The target is a DinB family protein from Mycobacteriales: MADQEREDLISMLADQRDLFRITLRGIDDDQARKRTTVSELTLGGLLHHLISCERHWVTVLIERDENAAIDPARFEGEYAMAEGETVAGLLAEWDEVAAATAELIRTVDTLDTSVPTPTAPWSPERVWWTVRFTVLHILREIAHHSGHADIIREELDGANSTYSR

The starting binder is a nanobody, numbered sequentially along its chain: EVQLVESGGGLVQPGGSLRLSCTTSTSELGKMNFGWYRQAPGKQRELVASISPKGAAIYADSMKGRFTISRDNARNTVFLEMNNLTTEDTAVYYCNAFQKKGPGGPKFYWGQGTQVTVSS

A model of the two together, with the target as the first chain:
């Protein structure tokens, strides 16, 4: 059933991904790996993280595993482009993950369903999120890191998503 | 940086017990998460147990009830008590420390490992 909330979520996610993509326009793979601030964050590392994050939460929503636990070591390298990765390759991967997210939002019975989230050392008690909240968390991650990406890009060459909209 | 040194490994018979220790050089122990991982020959490294700064622990499913992780912040030491050991527990055991996400992402530190061999 078409409903406005699902359409808004899908559109807002797509818009937010597009705004993040602006920070990557015209840069090469070496620039994407370059640290430009006091932080160790890079444009390529942020892209890698956003893809991993979105894929993770989509998997959580599909599998609904009440026994899932996060292995903290899986996040080693989370915020880095691996040797051999390219911005183009990562963007293509993100397109695939984004399509999976949109399909999940369109086909889930209800956004109100609560699903189990994985446990972790920093969150040892299993918390249940609605599908809606989980989708909003993906959006929050993209928006939060888009702010970081704007600052990193501005230090490279003066561009950012605000000026390029 | 953070240095981690494991000890307590060795040879033990099936059904036996061992206590592994991980001593750290950092005075910021109370702000870090710690874990024990293991790697058997020809296999990928896997989580055994992890413990938060506040002492909350998680365990891999296969270790529940047999292994206990604990921390002594005053002695800069993390422990792994291993009971009812089987030959399947033979591996190099690694201590790991990390800080939860910050602006530059999480930082991970690894020890050199200690061998545990369960053999009759």
């Amino acid at each position: 059933m078409a409903d406005q909330e699902r359409e808004d979520l899908i559109s807002m996610l797509a818009d937010q991904r597009d705004l993040f993509r602006i920070t990557l326009r015209g840069i090469d793979d070496d620039q994407a790996r370059k640290r430009t601030t006091v932080s160790e964050l890079t444009l390529g590392g942020l892209l890698h993280h956003l893809i991993s994050c979105e894929r993770h939460w989509v998997t959580v929503l599909i599998e609904r595993d009440e026994n899932a636990a996060i292995d903290p070591a899986r996040f080693e390298g989370e915020y880095a482009m691996a040797e051999g990765e390219t911005v183009a390759g990562l963007l293509a991967e993100w397109d695939e993950v984004a399509a999976a997210t949109a399909e999940l939002i369109r086909t889930v019975d209800t956004l109100d369903t609560s699903v189990p989230t994985p446990t972790a050392p920093w969150s040892p008690e299993r918390v249940w999120w609605t599908v809606r909240f989980t989708v909003l968390h993906i959006l929050r991650e993209i928006a939060h890191h888009s702010g970081h990406a704007d600052i990193i890009r501005e230090e490279l060459d003066g561009a950012n998503s605000t000026y390029s909209r | 940086e953070v240095q981690l040194v494991e000890s307590g490994g060795g040879l033990v018979q099936p059904g036996g017990s061992l206590r592994l220790s991980c001593t750290t050089s950092t005075s910021e122990l109370g702000k870090m998460n710690f874990g024990w991982y293991r790697q058997a020959p020809g296999k990928q490294r896997e989580l055994v147990a992890s413990i938060s700064p506040k002492g909350a622990a998680i365990y891999a499913d296969s270790m529940k009830g047999r292994f206990t992780i604990s921390r002594d912040n005053a002695r800069n030491t993390v422990f792994l008590e291993m009971n009812n050991l089987t030959t399947e527990d033979t591996a190099v055991y690694y201590c790991n420390a990390f800080q939860k996400k910050g602006p530059g992402g999480p930082k991970f530190y690894w020890g050199q490992g200690t061998q545990v061999t369960v053999s009759s």

Every structure here is a computed model, and every binding outcome is a prediction drawn from those models.

The first mutant combines F98L and G104E, both in the binder's CDR3. Phe98 rests against the target's Pro72 and Trp122, while Gly104 only grazes the target's Ser39, Glu40 and Leu41. The pair is a predicted loss for binding, and the model cannot place the mutant reliably. Losing an aromatic ring could be responsible, as could putting an acid near Glu40.

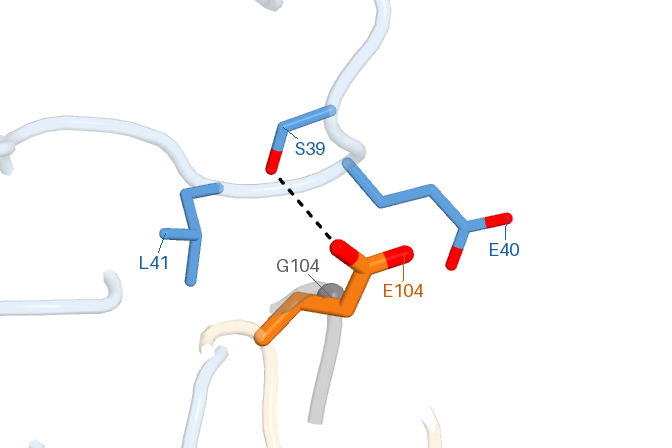
G104E beside the target's Ser39, Glu40 and Leu41, with the old side chain in gray, the new one in orange and target residues in blue. Throughout, dashed lines are the polar contacts of just the one model drawn; the discussion ignores those that don't recur across predictions.

Next come A56G in CDR2 and F108A in CDR3. Ala56 touches the target's Pro124, and Phe108 lies across the target's Pro72, Ala73, Phe75 and Glu76. This mutant is flagged as probably looser than the incumbent, still the starting design. No dependable pose emerges. Both swaps remove nonpolar surface, so either could be the cause.

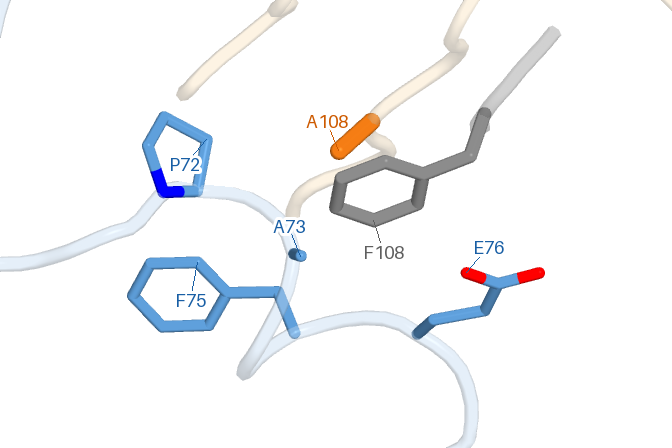
F108A with the target's Pro72, Ala73, Phe75 and Glu76.

I58M in CDR2 arrives with P103G in CDR3. Ile58 sits on the target's Ala120, Pro121 and Pro124, and Pro103 brushes the target's Leu41. Computationally, this binder performs comparably to the incumbent, which stays. Met58 trades Pro124 for the target's Ala69 and Thr119, and Gly103 makes a backbone hydrogen bond to the target's Ser39. The binder's Leu47 leaves the target's Pro72, so gains and losses may cancel.

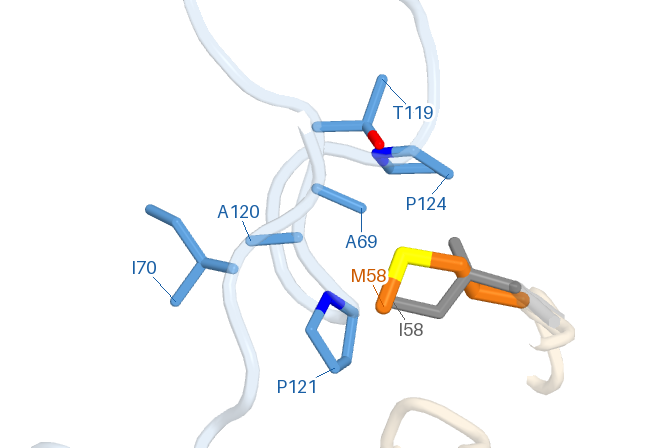
I58M among the target's Ala69, Ile70, Thr119, Ala120, Pro121 and Pro124.

G105R changes a CDR3 glycine that just reaches the target's Tyr79. All told, the variant is predicted to bind more weakly. Its pose is uncertain, but glycine permits backbone angles that arginine disfavors, and the loop may need them.

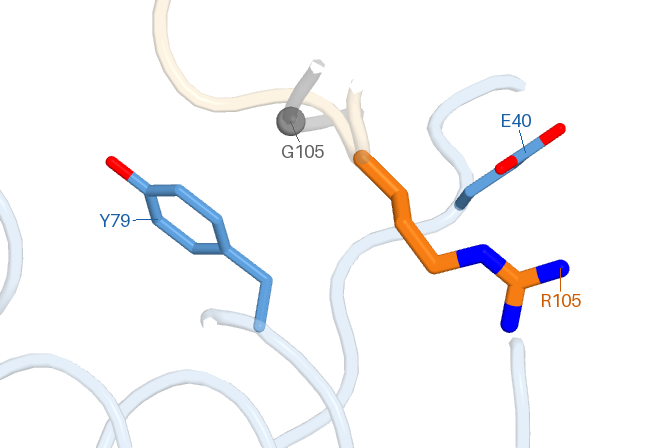
G105R near the target's Glu40 and Tyr79.

Now S50R in CDR2 is paired with F98L. Ser50 lies against the target's Pro121, and Phe98 against the target's Pro72 and Trp122. The combination is a modelled loss for binding, with no trustworthy pose. Both mutants containing Leu98 have fared poorly, which hints that the ring matters, though a bulky, charged Arg50 could also be disruptive.

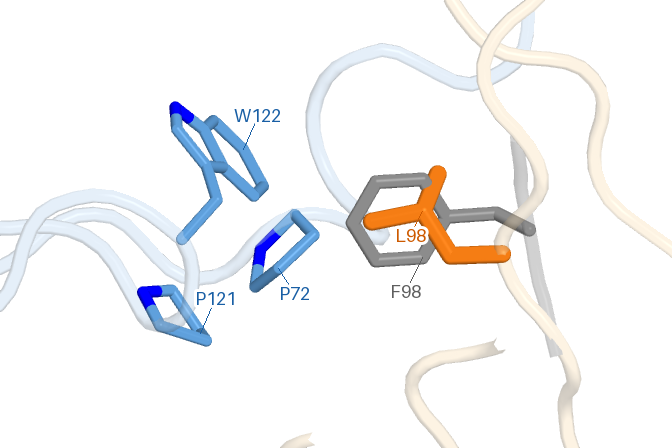
F98L with the target's Pro72, Pro121 and Trp122.

S52D and G104L alter two marginal contacts: CDR2's Ser52 skims the target's Pro121, and Gly104 skims the target's Ser39 to Leu41. The prediction is probably looser than the incumbent, and the binding geometry is unresolved. A charge beside proline may be unwelcome, or position 104 may not tolerate a side chain.

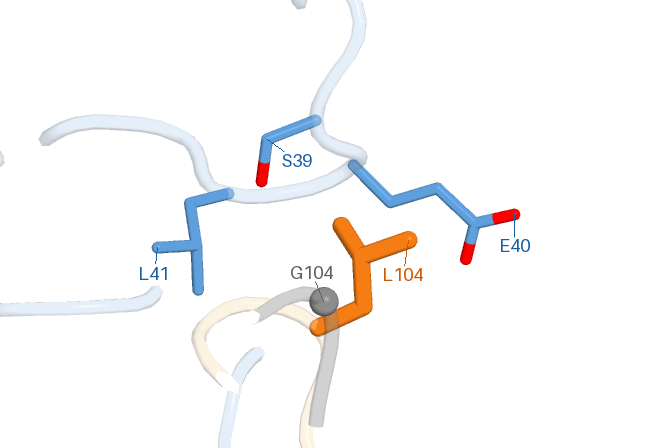
G104L laid onto the earlier design's pose, beside the target's Ser39, Glu40 and Leu41.

A56L enlarges the CDR2 alanine that touches the target's Pro124. Computationally, it binds unfavorably compared with the incumbent. Leucine seems a reasonable partner for proline, and without a reliable pose the contacts offer no explanation.

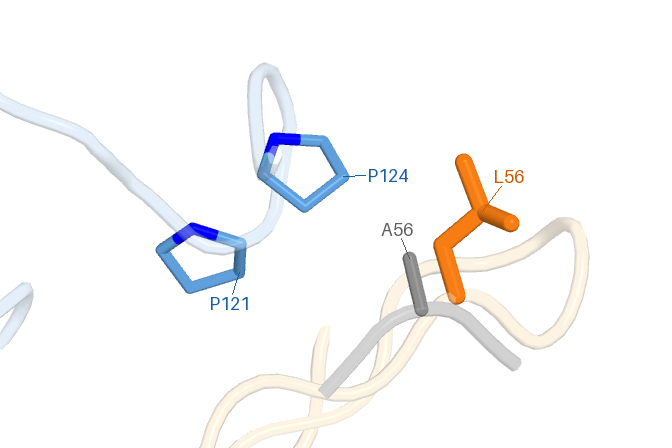
A56L next to the target's Pro121 and Pro124.

Another mutant joins S52F to F108M. Ser52 has only a glancing contact with the target's Pro121, whereas Phe108 covers the target's Pro72, Ala73, Phe75 and Glu76. Overall, weaker binding is expected, and the model settles on no convincing complex. Flexible methionine may be a poor substitute for a flat ring, or Phe52 may crowd its neighbors.

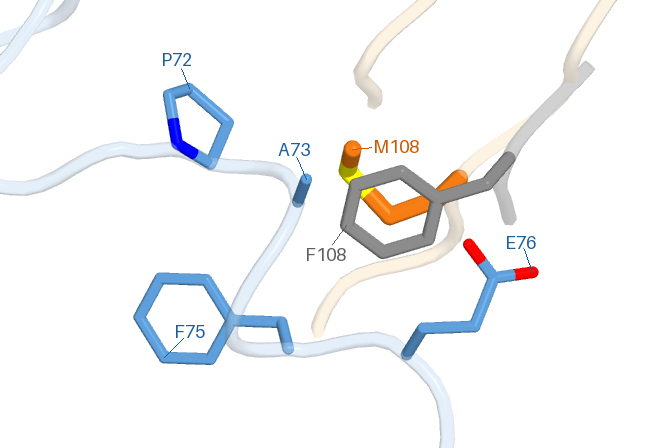
F108M against the target's Pro72, Ala73, Phe75 and Glu76.

S52T adds a methyl group to that same serine at the edge of the target's Pro121. The swap is predicted to be binding-neutral and is not kept. Thr52 does settle onto Pro121, but the binder's Leu47 and Ala56 lose their packing on the target's Pro72 and Pro124, respectively, perhaps offsetting the benefit.

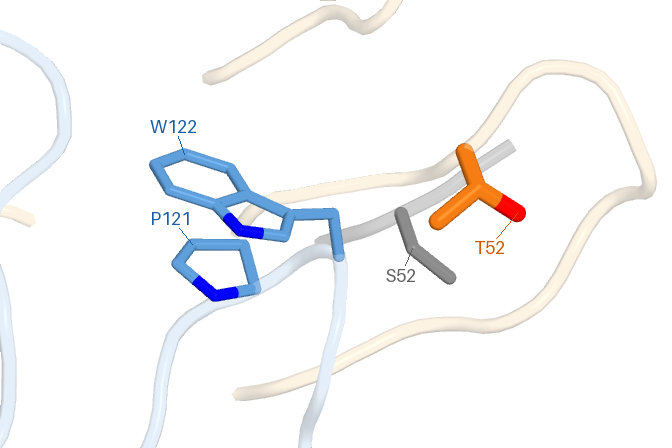
S52T with the target's Pro121 and Trp122.

I58M now appears alone, replacing the isoleucine on the target's Ala120, Pro121 and Pro124. It is flagged as probably tighter and becomes the incumbent. Met58 keeps Ala120 and Pro121, while the binder's Leu47 and Ala56 slip off their target prolines, so the contacts do not explain the gain. The earlier tie suggests that P103G was cancelling it.

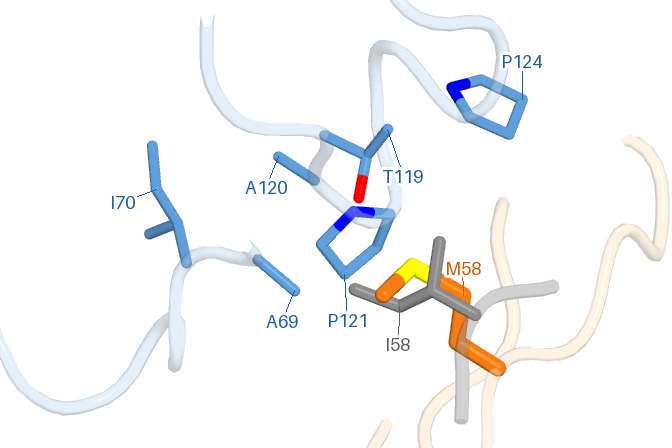
I58M with the target's Ala69, Ile70, Thr119, Ala120, Pro121 and Pro124.

N33F changes a CDR1 asparagine that hardly meets the target's Pro121. In the computation, this binder compares favorably with the incumbent and replaces it. Phe33 packs against both Pro121 and the target's Trp122. Proline and tryptophan offer broad nonpolar faces, which likely suit an aromatic ring better than a small amide.

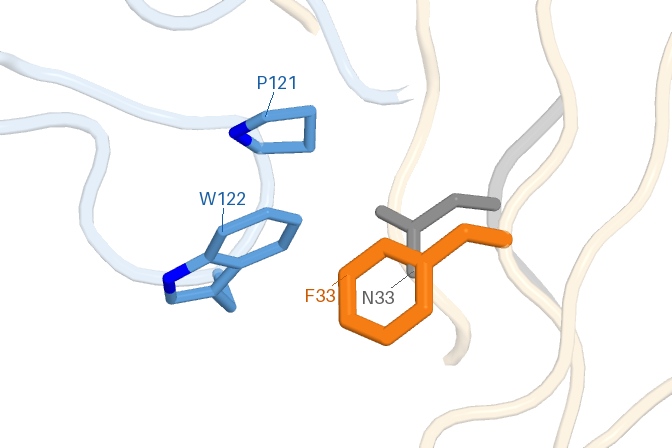
N33F beside the target's Pro121 and Trp122.

G105R is tried on this updated binder, where Gly105 still grazes the target's Tyr79. All told, the variant is expected to bind more weakly. Arg105 finds no lasting partner on the target, so it plausibly costs the loop its flexibility and returns nothing.

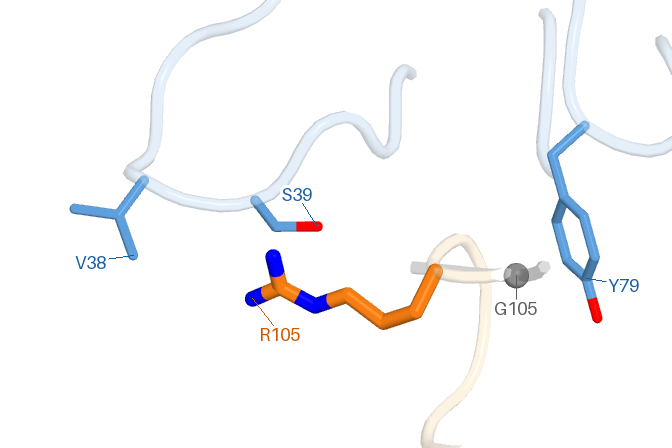
G105R near the target's Val38, Ser39 and Tyr79.

S52N revisits the CDR2 serine bordering the target's Pro121. It is a predicted gain for binding and is carried forward. Asn52 forms a hydrogen bond to the backbone of Pro121. Its amide reaches farther than the hydroxyl of serine or threonine and, unlike aspartate, can donate to a carbonyl, which may be the advantage.

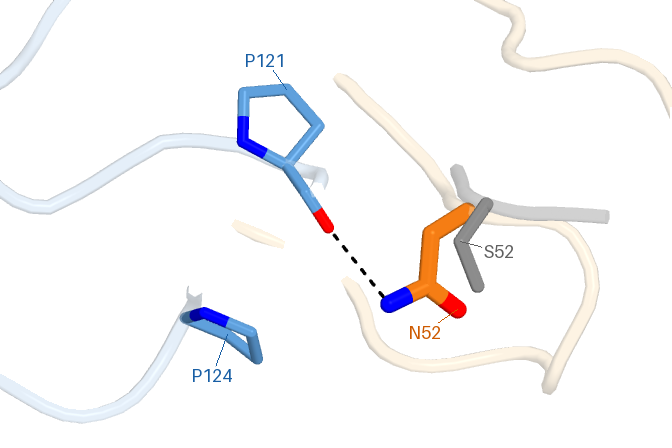
S52N with the target's Pro121 and Pro124.

A56I and K100F come together. In the incumbent, Ala56 only brushes the target's Pro124, and CDR3's Lys100, which began on the target's Trp122, has no consistent contact. The mutant is flagged as probably tighter, and both swaps are kept. Ile56 packs on Pro124 and Phe100 on Trp122, although the binder's Met58 lets go of the target's Pro121.

Both swaps add nonpolar contact, and neither can claim the credit alone. Given the earlier leucine result, position 56 may be sensitive to side-chain shape or to the surrounding swaps.

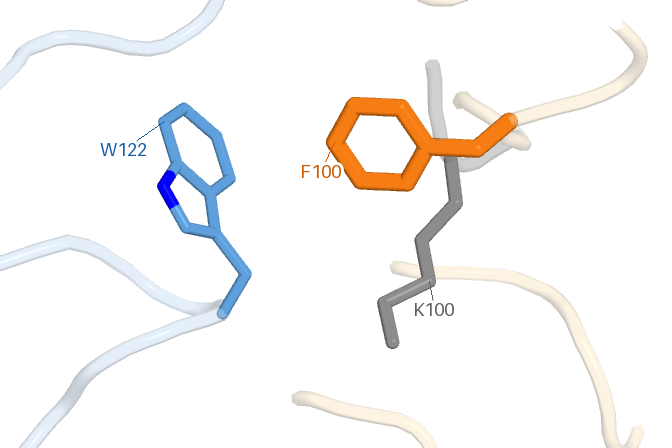
K100F beside the target's Trp122.

M58F puts a ring in place of the methionine now lying on the target's Thr119, Ala120 and Pro124. Computationally, it binds comparably, and the incumbent stays. Phe58 holds those contacts, and both it and the binder's Ser50 pick up the target's Pro121. However, the binder's Asn52 loses its hydrogen bond and Ile56 leaves Pro124, which looks like an even trade.

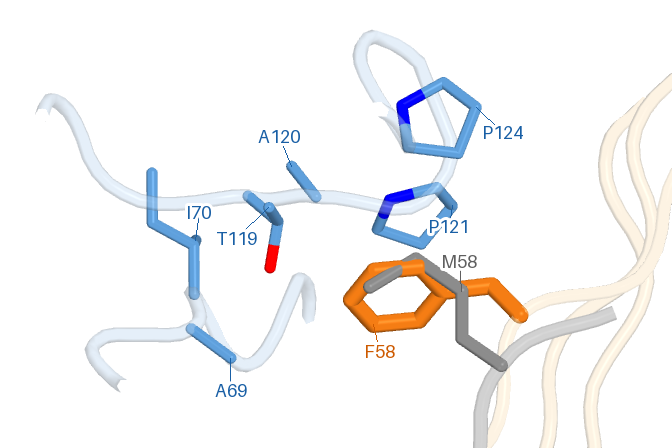
M58F among the target's Ala69, Ile70, Thr119, Ala120, Pro121 and Pro124.

F33N restores the original asparagine where Phe33 rests on the target's Pro121 and Trp122. On balance, the variant is modelled to bind more weakly. Asn33 scarcely reaches Pro121 and gives up Trp122, supporting the idea that the ring still contributes after the other swaps.

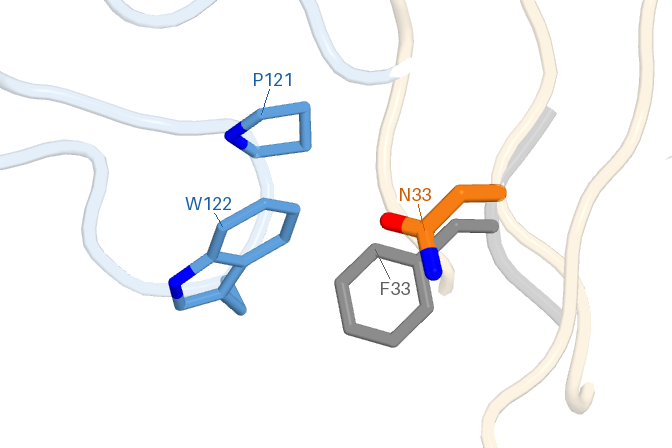
F33N with the target's Pro121 and Trp122.

G104D and F108S both alter CDR3. Gly104 lightly touches the target's Leu41 and Tyr79, and Phe108 spans the target's Pro72, Ala73, Phe75 and Glu76. The pair is a large predicted loss for binding. Asp104 hydrogen bonds to the target's Ser39 and the backbone of Glu40, but sits close to Glu40's negative charge. Ser108 retains only a faint touch on Pro72.

Elsewhere, the binder's Tyr37 shifts from Ala73 to Pro72 and its Asn52 loses the hydrogen bond, while its Ser50 and Phe98 gain packing. Charge repulsion and the missing ring are both plausible causes.

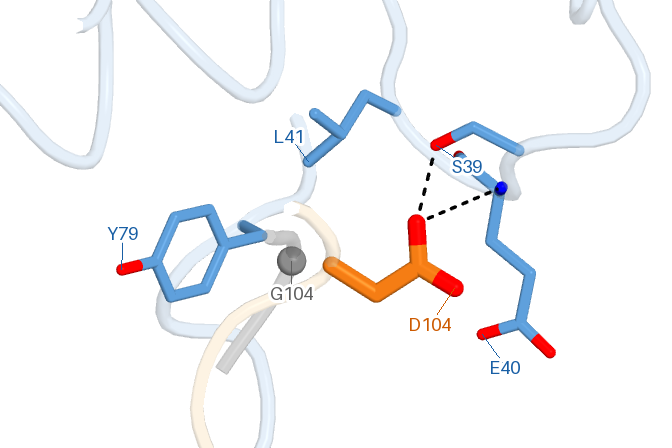
G104D with the target's Ser39, Glu40, Leu41 and Tyr79.

The best design carries N33F, S52N, A56I, I58M and K100F. It has a confidently modelled interface and is predicted to bind far better than the start: EVQLVESGGGLVQPGGSLRLSCTTSTSELGKMFFGWYRQAPGKQRELVASINPKGIAMYADSMKGRFTISRDNARNTVFLEMNNLTTEDTAVYYCNAFQFKGPGGPKFYWGQGTQVTVSS

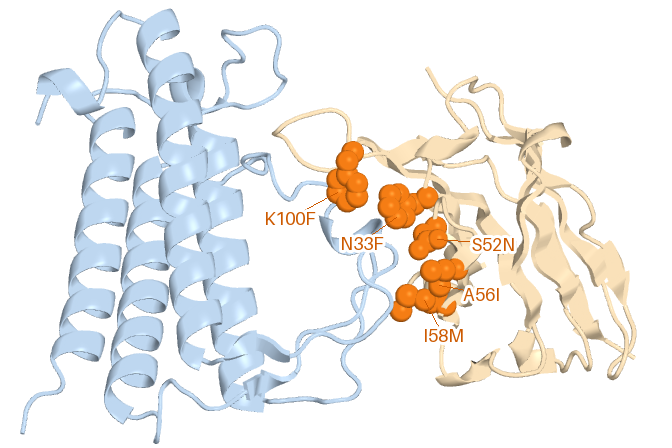
The whole final complex, with the target in pale blue, the binder in pale orange and side chains that differ from the start as orange spheres.

The predictions favor a binder that covers the target's loop from Thr119 to Pro124 with nonpolar side chains. Phe33 on Pro121 and Trp122 has the clearest support. Methionine at binder position 58 is preferred to isoleucine, with phenylalanine about as good as methionine, and Ile56 and Phe100 are favored as a pair. Position 52 does best with a neutral amide that reaches the backbone of Pro121.

At the target's stretch from Asp71 to Glu76, the models favor keeping the binder's existing aromatics. Framework residues Tyr37 and Trp110 pack there and hydrogen bond to Asp71 and Glu76, respectively. Phe98 bridges the target's Pro72 and Trp122, and Phe108 covers the helical Pro72, Ala73 and Phe75. Every mutant replacing either phenylalanine fares worse, though each carries a second swap.

In CDR3, the final model also places Pro103 on the target's Leu41 and His148, and Lys107 in a salt bridge with the target's Glu40. The predictions argue against arginine at binder position 105 and leucine at 56. More tentatively, they favor leaving Gly104 alone and keeping acidic side chains away from Glu40.